Binder design against Stage V sporulation protein G

The target was Stage V sporulation protein G: MAAGNRSDRLPPGVDVPGGGRGGSMQLTEVRVKLIENAPERLLAFCSITIDAAFVVRDLKIIAGQSGPFVAMPSRKISGHCPSCGFKNALRAASCNQCGNRLPTGGLPRADDGRLRLYADIAHPINAACRDLIQRRVVAEYEAELIRSREPGYVSRYDEIGDE

The starting design was an 88-residue minibinder: GNYYDLDDDGEVTEEEIQYEEERHLVNQAADMVEKAEGLKGKNKKKIKRLIKKYIKKLYKIRKETKSDRVKRNASKYIKELKNIYKNI

The two are predicted to dock like this:
Amino acid sequence: MAAGNRSDRLPPGVDVPGGGRGGSMQLTEVRVKLIENAPERLLAFCSITIDAAFVVRDLKIIAGQSGPFVAMPSRKISGHCPSCGFKNALRAASCNQCGNRLPTGGLPRADDGRLRLYADIAHPINAACRDLIQRRVVAEYEAELIRSREPGYVSRYDEIGDE
Amino acid sequence: GNYYDLDDDGEVTEEEIQYEEERHLVNQAADMVEKAEGLKGKNKKKIKRLIKKYIKKLYKIRKETKSDRVKRNASKYIKELKNIYKNI
């Protein structure tokens, strides 16, 4: 697999969605870390580099009913018991560790008053951006699968310079 | 002190995977609503069939999801997709 290993760079003259005119976003690098253990539907982690200038990490590639899809990074919100410090789900009425009743006030809530269970780290704000990320990352995942079958394969995800 | 924080233990759970799949489907519906103007002038029967397919998926998600945010967004996009369906 020769000179094509620079597939994370666009050749000169290749347009991205939105054309080459000012304001278009480019994914200048995508790196994939394949996963072999549980959960079975988690296929890979990946990172994307935007305009050779900004990296978003901890994207997930997940096996869906219609094929792989990309999840943007987010984190689950949890609460600590004020008595013993144990982490509990936000909906819990009592601490799973010590049994003490958990506070019901001050819970993180969305604008409509409902509990916020997850907080986004980064996400696309329009369909064009979401499509670009989805297509490019899934394509890189499929290419990574092919590369991973070669002897001596090492993922580029952990290479120096990504930090 | 600070009672609430973000869960950052690094482990991806089956619950998170299910949540992300639900979000993926809701996002596809949102994208369809956003692109509604571009759906006109094409194969109307195919477009209507696709809209009905996503409405069915959103109803199932709304019934089964453990996330209040997902439930609310599913309801929002069901309403918007029904309106698009009627006006095509």

All structures and changes in binding described here were computed, and none was measured in the lab.

Candidate 1. The first replacement modeled was Arg69Glu, in the binder's third helix, and it appeared to enhance binding. Arg69 had sat near the target's Arg116, so the gain plausibly came from relieving repulsion between positive charges. Glu69 found no steady partner, and as the binder shifted, its Tyr4 and Asp5 lost some contacts. This candidate became the incumbent, the best design so far and the basis for further replacements.

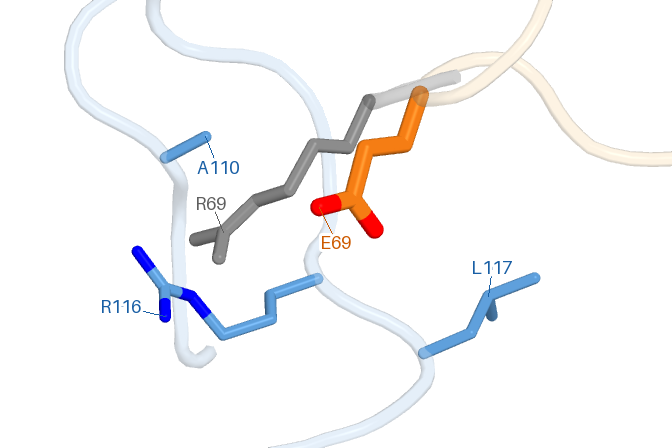
Arg69Glu, with the old side chain in gray, the new one in orange, and target Ala110, Arg116 and Leu117 in blue. The close-ups each come from a single predicted structure, whose polar contacts are dashed; a bond that most other predictions lack is treated as absent in the text.

Candidate 2. All told, the Glu34Leu variant, altered in the first helix, was predicted to bind more weakly than the incumbent. Glu34 had rested against target Asn126 and Ala127 and hydrogen-bonded to the Ala127 backbone. Leucine cannot form that bond with its side chain and only grazed Ala127, which may explain the loss. It was dropped.

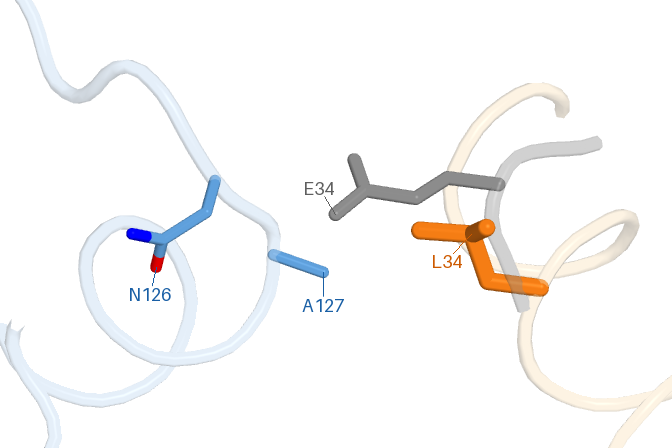
Glu34Leu beside target Asn126 and Ala127.

Candidate 3. With Glu14Lys in the first helix and Asp68Leu in the third, the binder's predicted hold on the target was weaker. Glu14 had brushed target Pro39 and Glu40, whereas lysine made no lasting contact. Asp68 had lightly touched target Arg91 and Arg114, and leucine lay against Arg114. Making the binder less acidic may have been unfavorable near these arginines, but neither replacement could be blamed alone. The incumbent stayed.

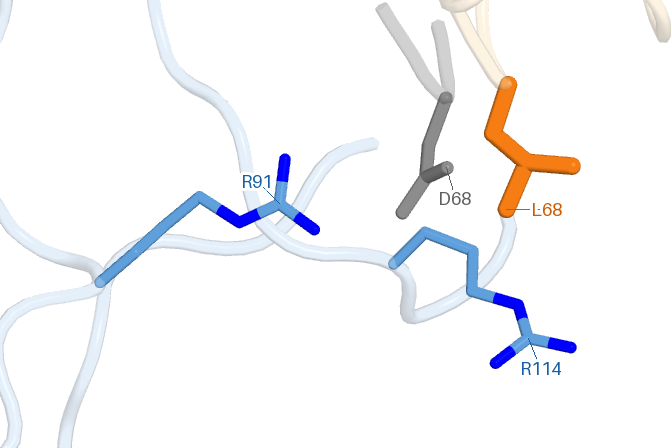
Asp68Leu with target Arg91 and Arg114.

Candidate 4. The combination of Asp7Tyr, in the loop after the binder's strand, and Arg72Met, in the third helix, was about neutral for predicted affinity. Asp7 had lacked a steady partner, and tyrosine merely skimmed target Arg75 and Lys87. Methionine kept Arg72's packing against target Asp112 but gave up the salt bridge. Either that bridge mattered little or the changes offset each other. Neither was kept.

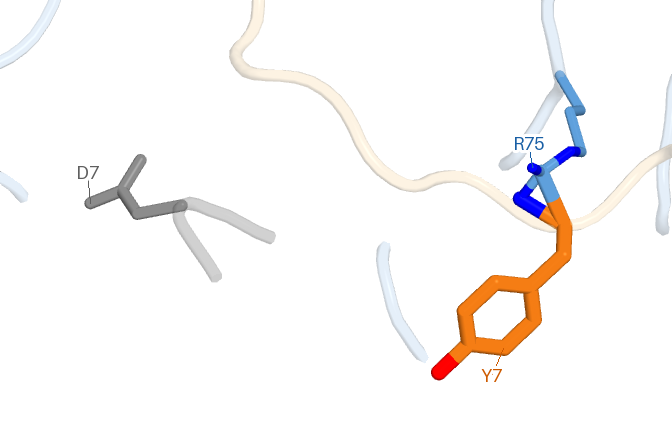
Asp7Tyr near target Arg75, with the old binder laid onto the new pose.

Candidate 5. The Glu16Val variant, changed in the first helix, was computed to bind about as well as the incumbent. Glu16 had formed a salt bridge with target Lys60 and leaned on target Tyr118, while valine kept only a faint touch on Tyr118. In the shifted pose, binder Tyr3 and Tyr4 gained packing against target Pro82 and Pro108, respectively, which may have compensated. The incumbent was retained.

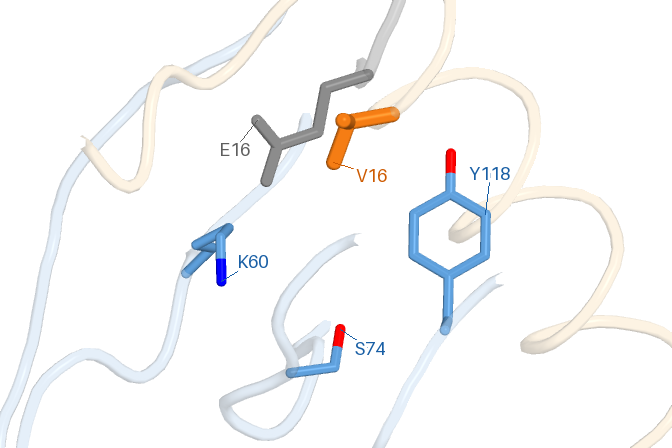
Glu16Val among target Lys60, Ser74 and Tyr118.

Candidate 6. In the model, Arg23Glu in the first helix appeared to compromise binding. The charge reversal traded a salt bridge with target Asp120 for one with target Arg114. Although the pose shifted and binder Tyr4 and Tyr19 gained packing, the result suggested that Asp120 was the more useful partner. Arg23 stayed.

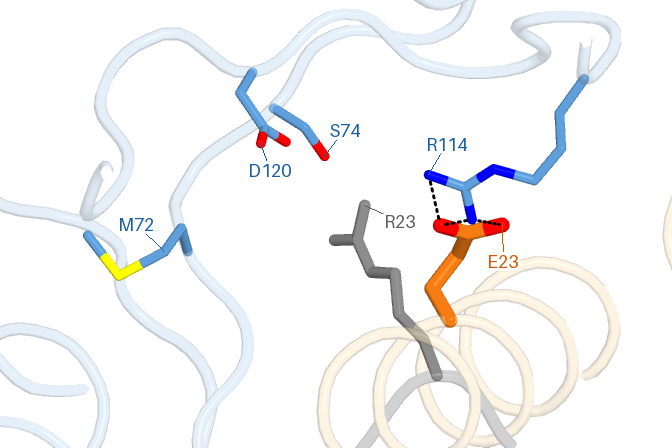
Arg23Glu with target Met72, Ser74, Arg114 and Asp120.

Candidate 7. Modeled next was Gly1Ala, at the binder's N-terminus, and it appeared to leave binding essentially unaffected. The pose moved, but neither residue held any contact with the target, so the added methyl group presumably had nothing to engage. It was not adopted.

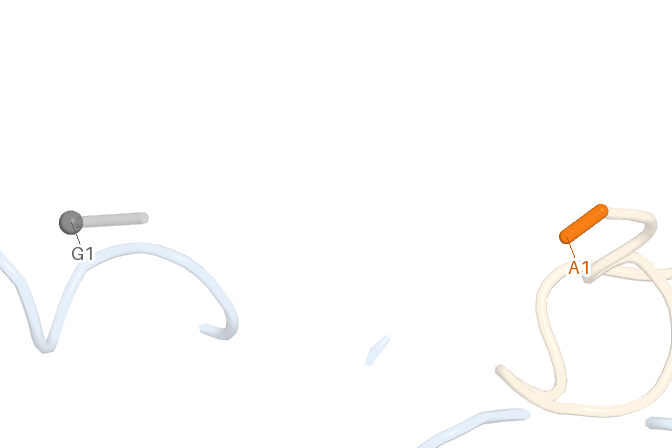
Gly1Ala, with the old binder laid onto the new pose and no target residue near enough to draw.

Candidate 8. Overall, the variant with Asp5Glu in the strand and Gln18Trp in the first helix was predicted to bind more strongly. Asp5 had only grazed target Asp58. After a shift in pose, Glu5 paired backbone to backbone with target Ser78, hydrogen-bonded to target His80 and formed a salt bridge with target Lys87. Binder Tyr4 and Asp7 also gained packing. Trp18, like the glutamine before it, scarcely reached target Arg41. The contacts pointed to the longer acid at position 5, though it was not tested alone. Both replacements entered the incumbent.

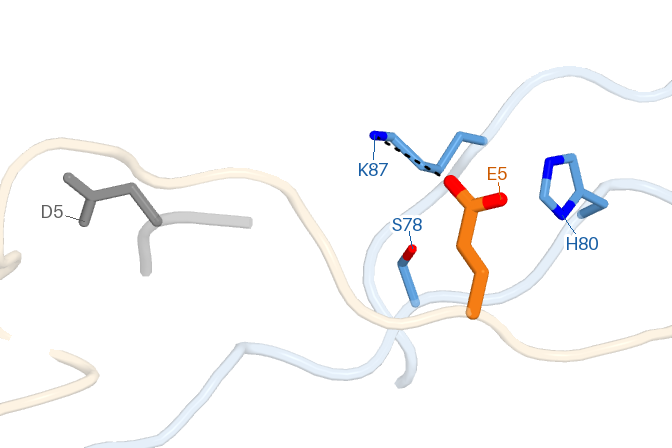
Asp5Glu with target Ser78, His80 and Lys87, the old binder laid onto the new pose.

Candidate 9. In the variant combining Glu21Met in the first helix with Asp68Leu in the third, the modeled hold on the target was stronger. Glu21 had formed a salt bridge with target Arg41 and touched target Phe69. Methionine packed against both and against target Gln65, its flexible, nonpolar chain plausibly suiting the aromatic ring and the arginine's hydrocarbon stem. Binder Lys57 gained contacts with target Gln65 and Ser66, while Glu5 lost its salt bridge. Position 68 had no steady contact before or after, making Met21 the likelier, but unproven, contributor. Both were carried forward.

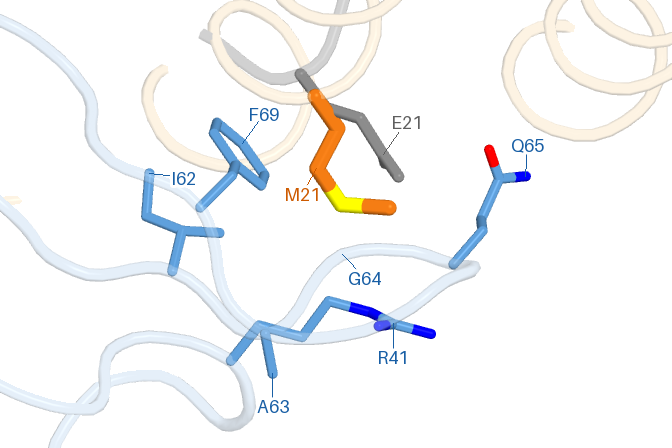
Glu21Met among target Arg41, Ile62, Ala63, Gly64, Gln65 and Phe69.

Candidate 10. Pairing Glu16Ser in the first helix with Glu69Arg in the third sharply reduced predicted affinity. In the incumbent, Glu16 engaged target Lys60 and Tyr118, and Glu69 had come to form a salt bridge with target Arg91 and rest against target Leu117. The variant could not be placed reliably, so its contacts were unknown. Since valine had been tolerated at position 16 in an earlier design, returning arginine to a basic patch was the stronger suspect, though serine may have contributed. Both were discarded.

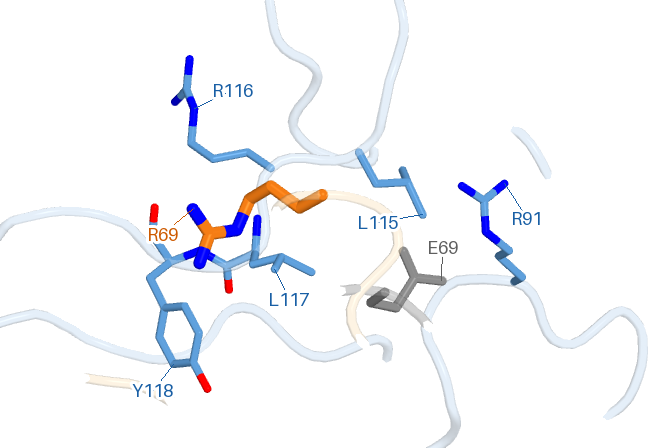
Glu69Arg laid onto the earlier design's pose, with target Arg91, Leu115, Arg116, Leu117 and Tyr118.

Candidate 11. Built from the incumbent, the Ile61Leu variant, altered in the second helix, was the weaker binder in the prediction. Ile61 had packed against target Gln65. Leucine lost that contact, and binder Lys57 lost its packing there too. The two side chains are similar in size and hydrophobicity, so the position of the branch probably mattered. Ile61 was kept.

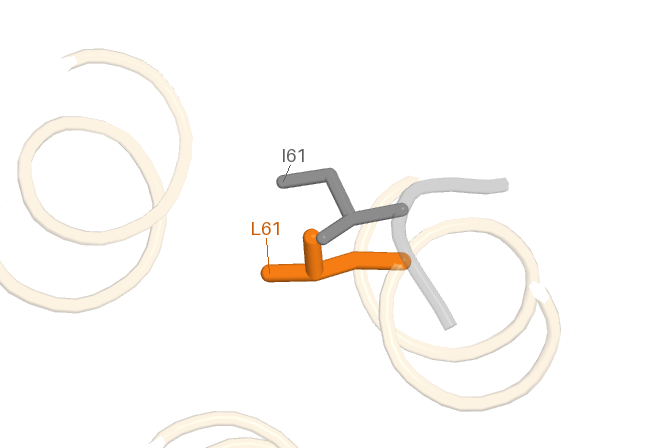
Ile61Leu, with the old binder laid onto the new pose and no target residue within drawing range.

Candidate 12. As computed, Arg72Glu in the third helix appeared to boost binding. Arg72 had by then been lying against target Arg91, a like charge. Glutamate formed salt bridges with target Arg91 and Arg109 and packed against target Leu115. Turning repulsion into attraction probably explained the gain, which the uncharged methionine of candidate 4 could not have fully supplied. Binder Glu16 and Tyr19 also gained hydrogen bonds, while Asp31 lost packing. This became the incumbent.

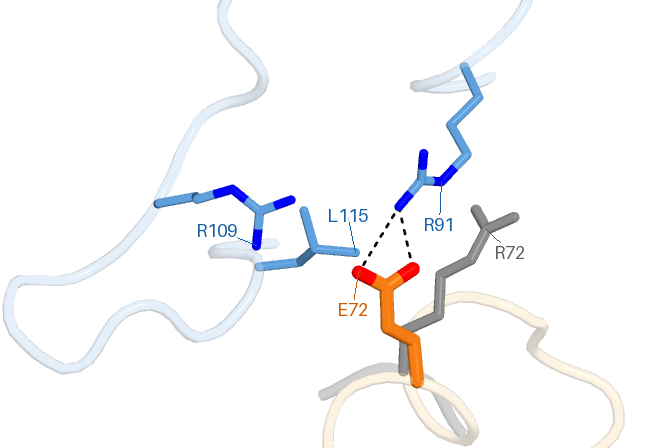
Arg72Glu with target Arg91, Arg109 and Leu115.

Candidate 13. Modeling Glu15Lys, in the first helix, appeared to leave binding about where it was. Lysine preserved Glu15's packing against target Leu117 but lost its salt bridge with target Lys76 and its hydrogen bond to target Tyr118. The contacts did not explain why this cost so little. The incumbent stood.

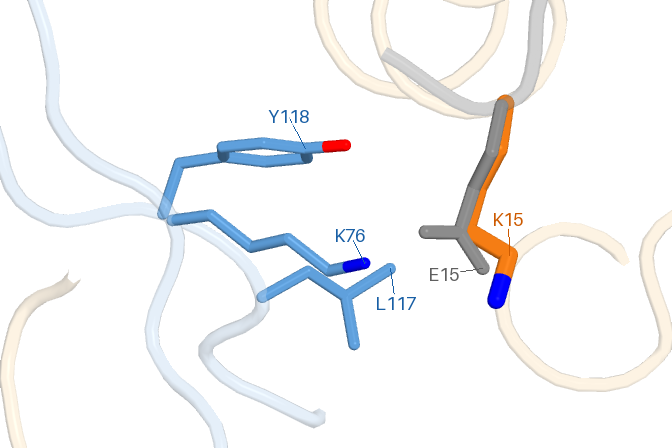
Glu15Lys beside target Lys76, Leu117 and Tyr118.

Candidate 14. Taken together, Tyr4Trp in the strand and Glu16Asp in the first helix gave a variant predicted to bind far more weakly. Tyr4 had hydrogen-bonded to the backbones of target Leu90 and Thr104 and packed against them, Leu107 and Pro108. The bulkier tryptophan kept only Pro108, contacting target Ile77 and the Gly106 backbone instead. Asp16 stayed on target Tyr118 but lost Glu16's bonds to target Lys60 and Ser74, pairing with target Lys76. Given the earlier tolerance of Val16, disruption of the tyrosine's site seemed the likelier cause, but the effects were not separated. Neither replacement was retained.

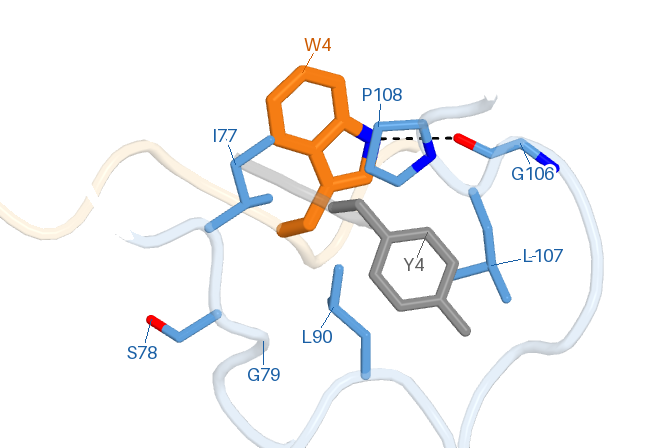
Tyr4Trp among target Ile77, Ser78, Gly79, Leu90, Gly106, Leu107 and Pro108.

Candidate 15. With Arg23Gln in the first helix and Glu72Arg in the third, the binder's predicted hold was much weaker. Gln23 replaced a repulsive approach to target Arg114 with a hydrogen bond but lost the salt bridge to target Asp120. Arg72 made no steady contact, forfeiting the bridges to target Arg91 and Arg109. Both changes resembled earlier unfavorable choices, so both may have contributed. The incumbent was unchanged.

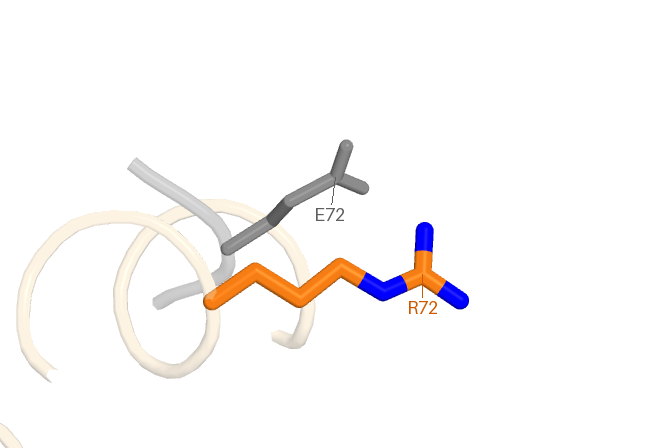
Glu72Arg, with the old binder laid onto the new pose and no target residue close enough to show.

Candidate 12 was the best design overall, with a confidently modeled interface and far better predicted binding than the start. It carried Asp5Glu, Gln18Trp, Glu21Met, Asp68Leu, Arg69Glu and Arg72Glu.

Its sequence was: GNYYELDDDGEVTEEEIWYEMERHLVNQAADMVEKAEGLKGKNKKKIKRLIKKYIKKLYKIRKETKSLEVKENASKYIKELKNIYKNI

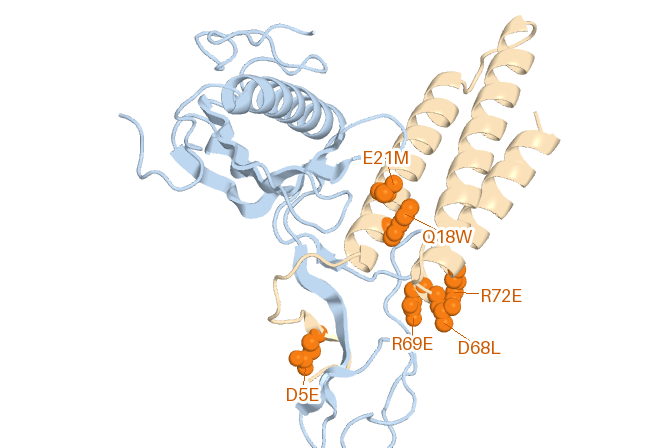
The final complex, with the target in pale blue, the binder in pale orange and side chains differing from the start as orange spheres.

The predictions most clearly favored glutamates at binder positions 69 and 72, facing the target's basic patch around Arg91 and Arg109, and disfavored arginine at either. Acid was not favored everywhere: position 23 did best as arginine, paired with target Asp120. Along the first helix, binder Val12, Ile17 and Met21 supplied nonpolar packing across target Leu42, Phe45, Ile62 and Phe69, while position 61 preferred isoleucine to leucine against target Gln65.

Near the N-terminus, the best design had Tyr4 bonded to the target's Leu90 and Thr104 backbones and Glu5 paired with target Ser78. The evidence for these two and for Met21 came from double replacements and was less certain. Position 34 favored glutamate over leucine, although it was not among the final contacts, and single replacements at positions 1, 15 and 16 changed little. On these predictions, the things to avoid were positive charge facing the target's arginine patch, loss of the Asp120 salt bridge and, more tentatively, extra bulk at position 4.